Client: The target is a pyridoxamine 5'-phosphate oxidase family protein from Phyllobacteriaceae.

Target sequence: MANLATVNRDSGPRNAPVWFIWEEGTLWLLGSSDGSAVKHLERDPRCAVEIVHFDNDAGILLHLGLRGSATIEPMSSDRFKRLLHKYLGPQESWNQWFIDNVAQIDHPDGRMIRL

Starting minibinder: GLTRRERRRARRALEAFIRAVLADPGLTTEEQLRVILRLMRRHGVRNRRVIRQVRRLAREAPDPGRFFMEVLALFLMFIYGGPSN

Consultant: Every structure and binding outcome here is predicted rather than measured.

Client: Briefly, what does the first trial, L14Q+R66M on the binder, do to binding?

Consultant: It impairs predicted binding, so the start remains the parent, the design each trial builds on. There, L14 in helix 1 rests against target W19, while R66 in helix 4 hydrogen-bonds to the backbone of target L88 and S93. Glutamine is less suited to an aromatic surface, and methionine cannot donate those bonds. Either could matter, but the variant has no reliable placement to inspect.

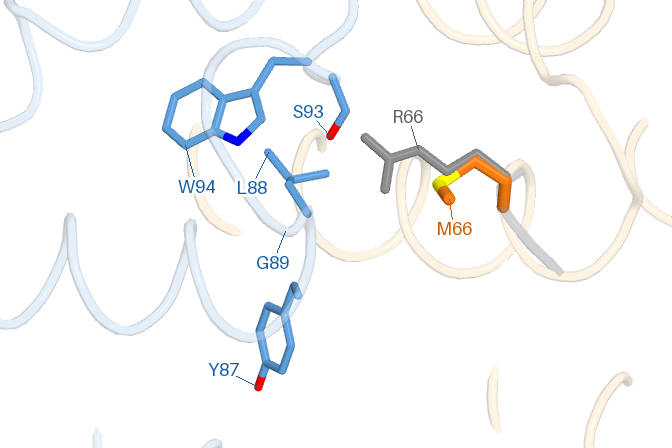
R66M overlaid on the parent's pose, with the old side chain gray, the new one orange, and target residues including L88 and S93 blue. The close-ups each come from a single predicted structure, whose polar contacts are dashed; the text goes by what most predictions agree on, which may be fewer bonds.

Client: Does R7K weaken binding?

Consultant: No, predicted binding looks unaffected, and the parent stays. R7 in helix 1 forms a salt bridge with target D109, which the shorter lysine only grazes. Binder G82 gains a backbone hydrogen bond with target D106, so the bridge may be either dispensable or compensated.

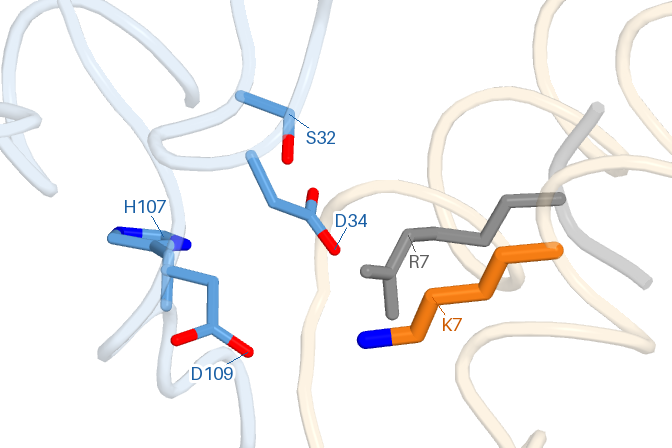
R7K beside target S32, D34, H107 and D109.

Client: Can the L22Q+E60W variant out-bind the parent?

Consultant: No, it falls far short in the prediction. L22 in helix 1 has no lasting target contact, whereas E60 in helix 3 hydrogen-bonds to target N95. Tryptophan replaces that acceptor with a bulky ring, a plausible cost, but the variant cannot be placed with confidence and this trial does not separate the edits.

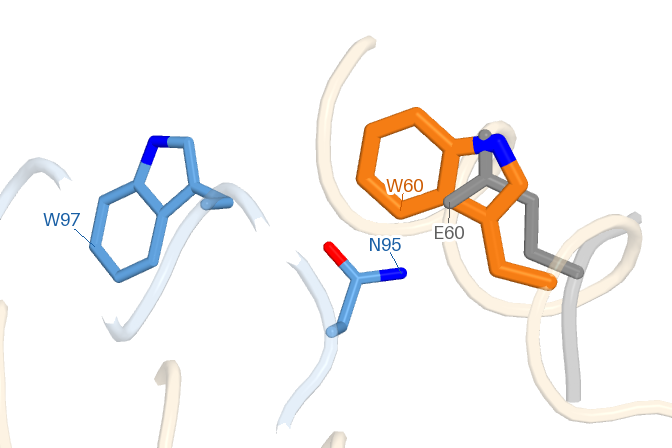
E60W overlaid on the parent's pose, near target N95 and W97.

Client: Any binding benefit from R4H+L14W?

Consultant: No predicted benefit, no harm, and neither is kept. In helix 1, histidine lies against target D34 as arginine does. Tryptophan only brushes target P17 and W19, giving up leucine's firmer contact with W19, which suggests that contact is not essential.

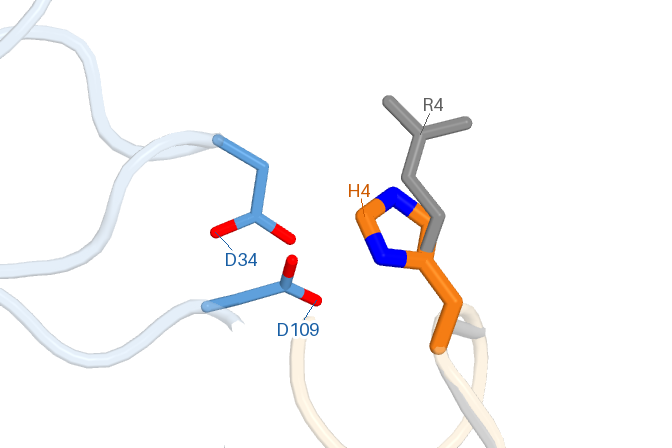
R4H near target D34 and D109, with the parent overlaid on the new pose.

Client: Briefly, L74M and binding?

Consultant: No predicted effect, so L74 stays. Both side chains reach from helix 4 to target W97 and F98, although binder L57 loses its contact with F98. This aromatic patch seems to accept either nonpolar shape.

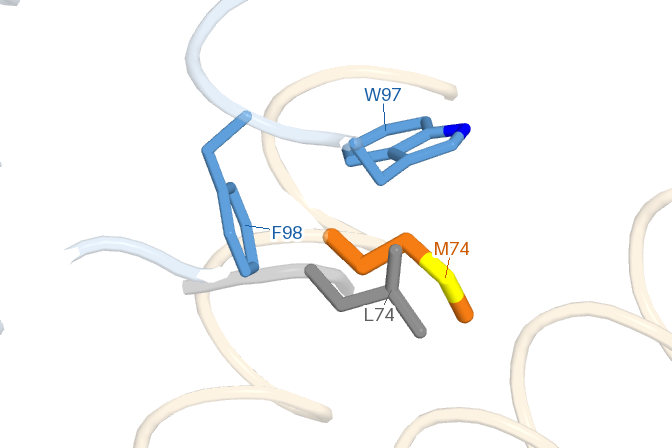
L74M beside target W97 and F98.

Client: Does R7K+L22Q weaken binding?

Consultant: No, modelled binding is about the same, and the parent stands. The salt bridge to target D109 goes, binder Y80 leaves target M75, and position 22 still has no steady partner. Since L22Q is tolerated here, E60W becomes the likelier cause of the drop with L22Q+E60W.

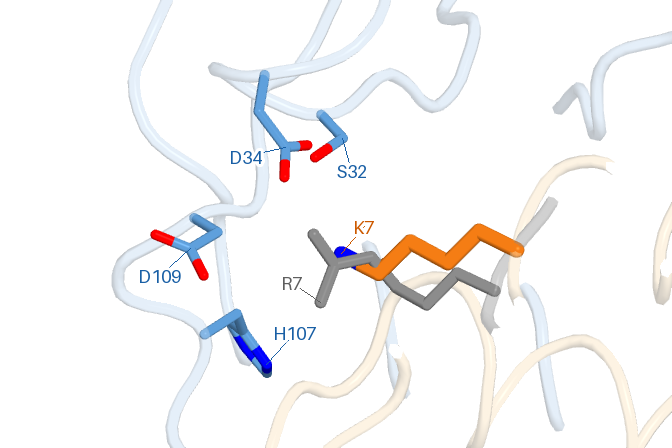
R7K with target S32, D34, H107 and D109.

Client: Can the G82F variant out-bind the parent?

Consultant: Yes, it is predicted to, and it becomes the parent. In the loop after helix 4, glycine only skims target Q104, D106 and H107. Phenylalanine settles against target W97, N101 and Q104, and binder P83 gains contact with target D106, though binder Y80 loses target M75. The ring probably helps by covering surface that glycine leaves exposed.

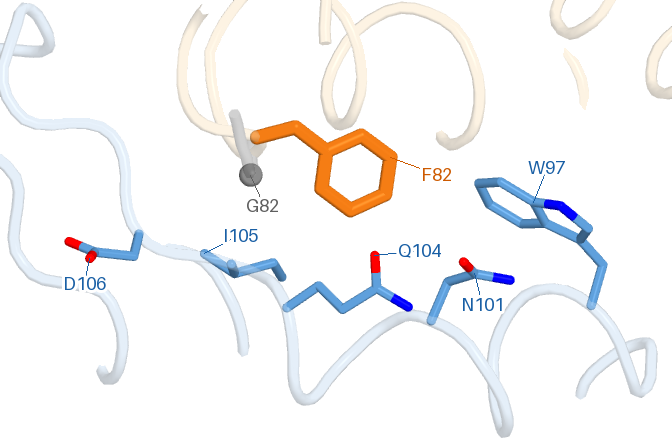
G82F among target W97, N101, Q104, I105 and D106.

Client: Any binding benefit from M69I+L74H?

Consultant: None. It is a large predicted liability. In the parent's helix 4, M69 contacts target Y87 and L74 contacts target W97 and F98. Branched isoleucine may fit poorly, and histidine may be too polar for the aromatic patch. Without a trustworthy pose, both remain guesses.

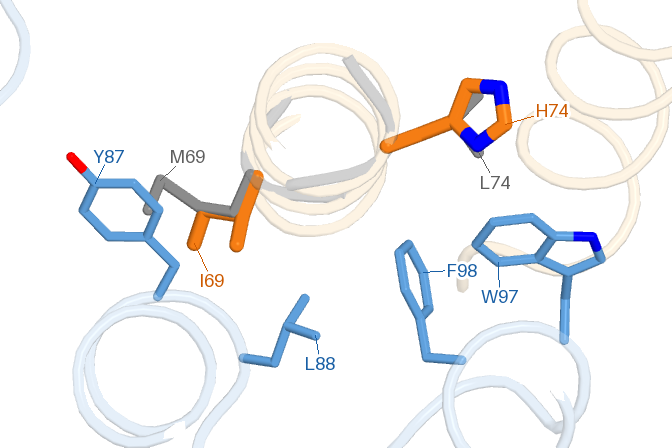
M69I+L74H overlaid on the parent's pose, with target Y87, L88, W97 and F98.

Client: In brief, how does R66H+E70Y affect binding?

Consultant: It impairs computed binding. In helix 4, histidine loses arginine's hydrogen bonds to the backbone of target L88 and S93, probably for lack of reach. Tyrosine keeps glutamate's contact with target F98 and adds L88 and N95. The pair does worse despite that wider coverage, and either edit could be responsible.

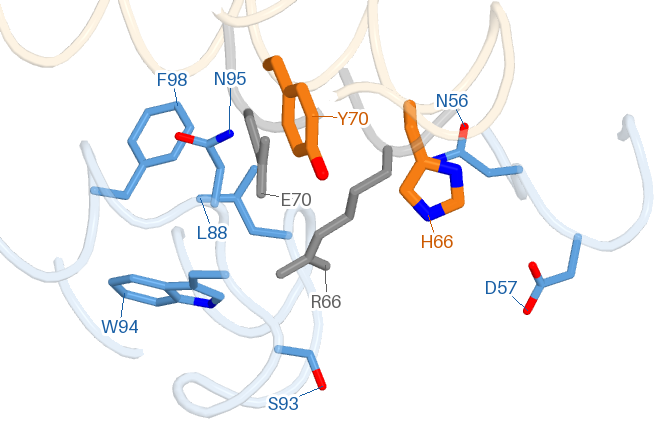
R66H+E70Y near target L88, S93, N95 and F98.

Client: Does R56Y+A73Y weaken binding?

Consultant: Yes, sharply, according to the prediction. R56 in helix 3 hardly reaches target Q96, but A73 in helix 4 sits directly against target L88 and F98. A tyrosine may not fit where a methyl group does. That is only an inference, since both positions change and no dependable pose emerges.

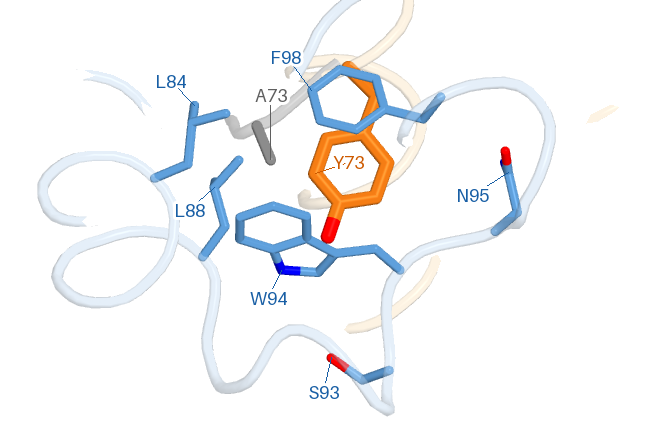
A73Y among target L84, L88, W94 and F98.

Client: Can the E70K variant out-bind the parent?

Consultant: No, its predicted binding falls far short. E70 lies against target F98, and with lysine the binder has no convincing placement. That contact alone does not explain the loss. Reversing the charge may disturb the surroundings, perhaps including binder R66, one helical turn away.

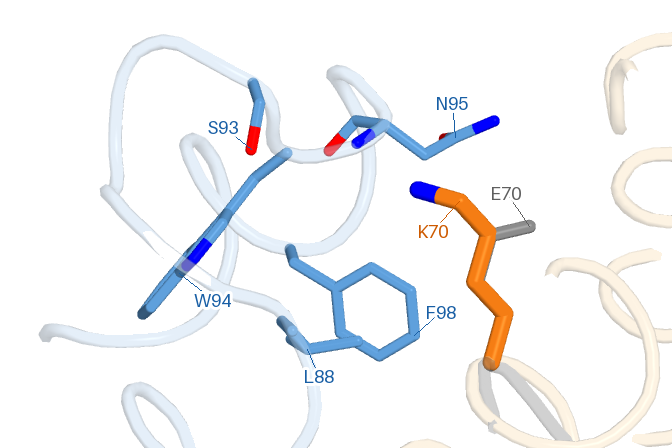
E70K overlaid on the parent's pose, near target L88, N95 and F98.

Client: Any binding benefit from R7G+L74I?

Consultant: Neither benefit nor harm is predicted, so the parent stays. Glycine gives up the salt bridge to target D109, while isoleucine keeps leucine's contacts with target W97 and F98. Binder L72 adds a backbone hydrogen bond to target W19 and a contact with Y87. Again, position 7 looks forgiving and position 74 accepts another nonpolar residue.

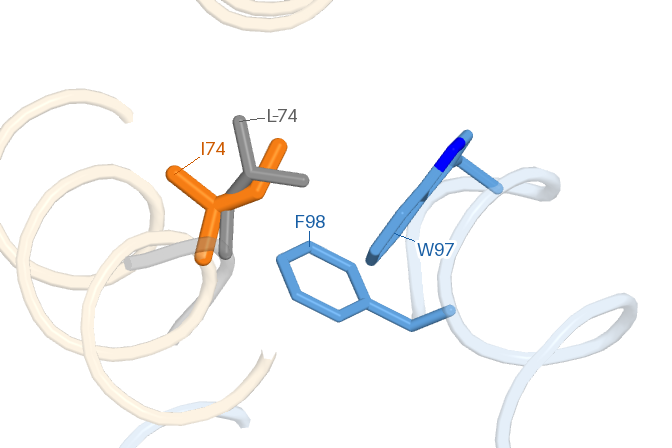
L74I beside target W97 and F98.

Client: Briefly, R7K+L76M and binding?

Consultant: It improves predicted binding, and both edits join G82F in the parent. L76 in helix 4 touches target W19, F80 and Y87. Methionine keeps W19 and F80 and trades Y87 for L30, L83 and L84, while binder L72 picks up Y87 and a backbone hydrogen bond to W19. K7 lacks the salt bridge to target D109. As R7K alone is neutral on the starting design, the gain probably comes from flexible methionine fitting this hydrophobic pocket.

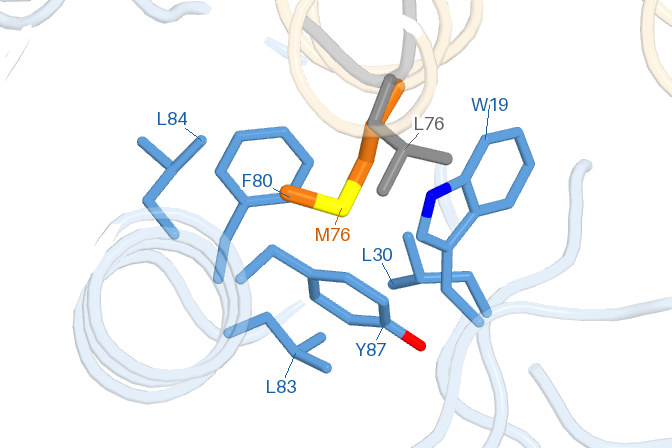
L76M among target W19, L30, F80, L83, L84 and Y87.

Client: Does G81A+P83G weaken binding?

Consultant: Yes, it is predicted to. In the binder's terminal loop, alanine keeps the backbone hydrogen bond with target D106 and adds contacts with F80 and I105. Glycine, however, loses proline's contacts with target D106 and P108, and binder R4 loses a salt bridge with target D34. Removing proline may loosen the loop, or alanine may strain a turn that suits glycine.

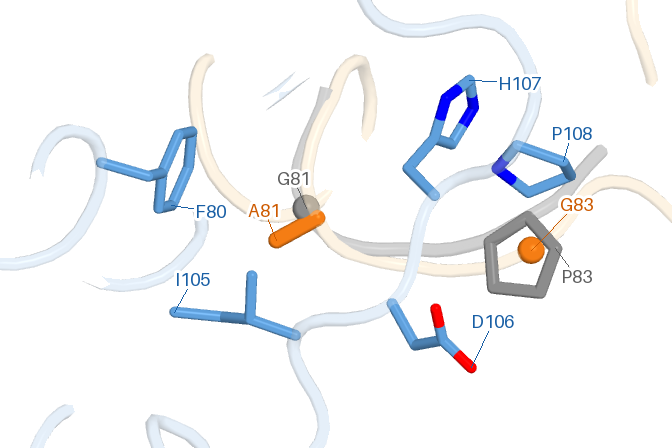
G81A+P83G near target F80, I105, D106 and P108.

Client: Can the L72Q+M76F variant out-bind the parent?

Consultant: Yes, in the prediction it can, and it becomes the parent. In helix 4, Q72 leaves target Y87 to lie against M1 and W19, with a hydrogen bond to W19 replacing the one from leucine's backbone. F76 keeps target W19, L30 and F80 but drops L83 and L84. A polar partner for tryptophan and a ring among aromatics both make chemical sense, though neither edit is isolated. Helix 1 changes partners too: binder K7 bridges to target D109 and binder R11 bonds to the backbone of target D34, while binder L14 and E15 lose target W19 and P17.

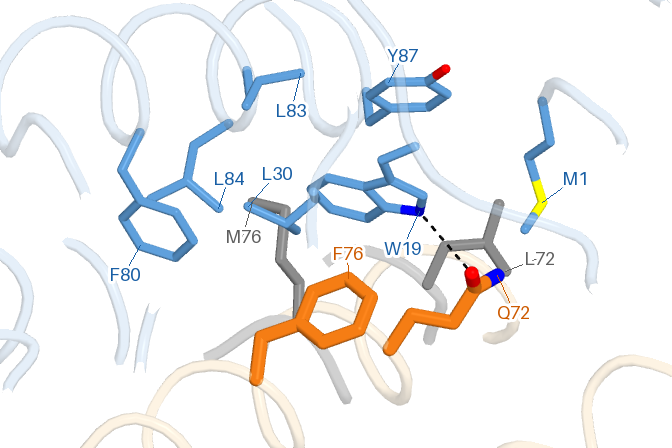
L72Q+M76F with target M1, W19, L30, F80 and Y87.

Client: Any binding benefit from L74R+P83R?

Consultant: None, and the predicted cost is large. R74 still meets target W97 and F98, but brings a charge where nonpolar residues are tolerated. R83 gives up proline's contact with target Q104 and scarcely reaches D106. Binder M77 and F78 also lose target N101 and W97, respectively. Burying a charge may be costly, but so may losing the proline.

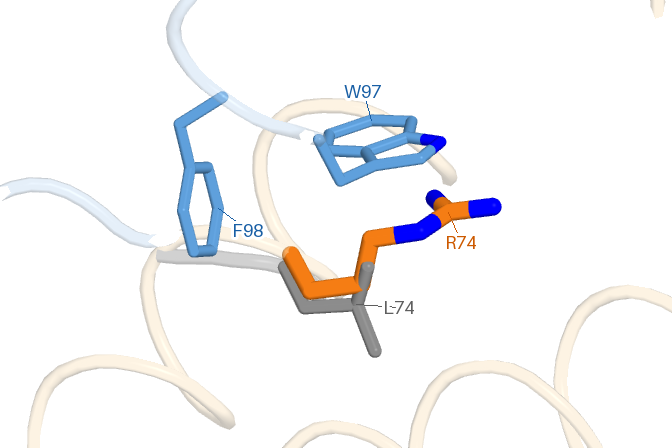
L74R beside target W97 and F98.

Client: In short, what does E60D+M77G do to binding?

Consultant: It severely impairs modelled binding. M77 in helix 4 nestles among target F80, W97, F98, N101, V102 and I105, and glycine retains only a faint touch of W97. The shorter D60 also loses the hydrogen bond to target N95. An emptied pocket and a less stable helix seem likely costs, though the two edits' shares are unknown.

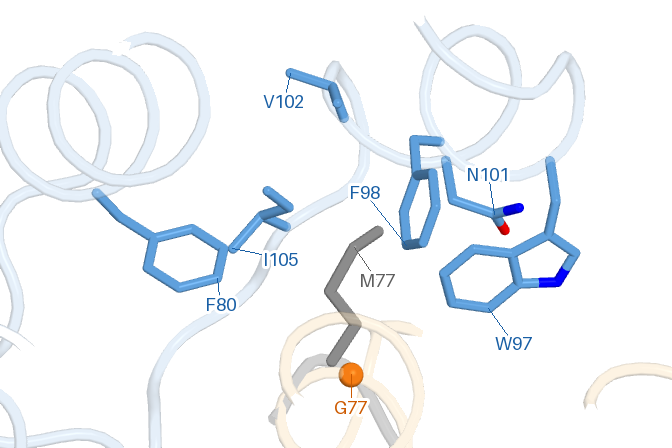
M77G among target F80, W97, F98, N101, V102 and I105.

Client: Does R19E+M77L weaken binding?

Consultant: Yes, weaker binding is expected, so the parent stays. In helix 1, glutamate loses arginine's hydrogen bond to the backbone of target N15. Leucine keeps target F80, W97, F98 and I105 but misses N101 and V102, perhaps because it is shorter than methionine. Binder I18 also loses target M1 and P17, and binder Y80 its hydrogen bond to target G31. Either edit could contribute.

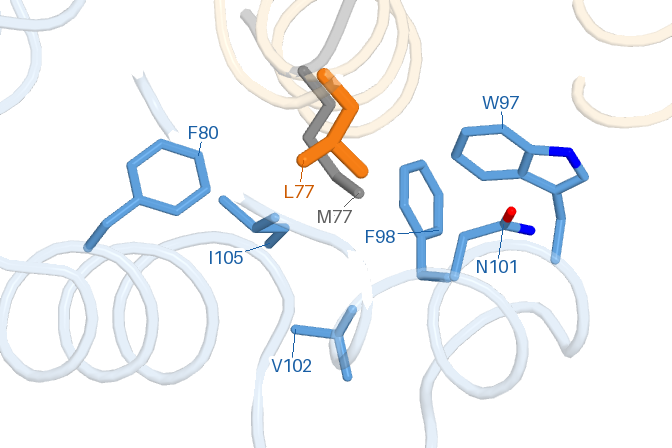
M77L with target F80, W97, F98, N101, V102 and I105.

Client: Which design comes out best overall?

Consultant: The one carrying R7K+L72Q+L76F+G82F relative to the start. Its predicted binding is far better than the start's, and its interface is modelled with confidence.

Its sequence: GLTRREKRRARRALEAFIRAVLADPGLTTEEQLRVILRLMRRHGVRNRRVIRQVRRLAREAPDPGRFFMEVQALFFMFIYGFPSN

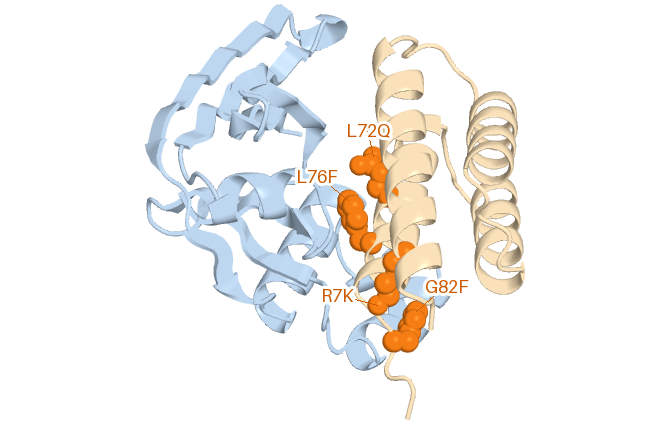
The whole final complex, with the target pale blue, the binder pale orange, and side chains that differ from the start as orange spheres.

Client: What does this target want from a binder?

Consultant: The predictions favor a largely nonpolar face on helix 4, set against the target's aromatic residues. That means methionine or phenylalanine at binder position 76, beside target W19, L30 and F80, with the best result pairing phenylalanine with a hydrogen-bonding Q72. They also favor a long, flexible M77, a small A73, and leucine, methionine or isoleucine at 74 against target W97 and F98. Binder Y80 adds packing and backbone hydrogen bonds at the helix end. Phenylalanine at 82 is the clearest single gain, and the best design keeps G81 and P83 around it.

Around that core, the predictions favor keeping binder R19, E60 and R66, which hydrogen-bond to target N15, N95 and S93, although that evidence comes from paired edits. Binder positions 4, 7 and 22 look tolerant of the changes tried.

The clearest thing to avoid is lysine at binder position 70. Less certainly, the predictions disfavor bulk at 60 or 73, polar or charged residues at 74, shorter side chains at 77, and replacing the proline at 83.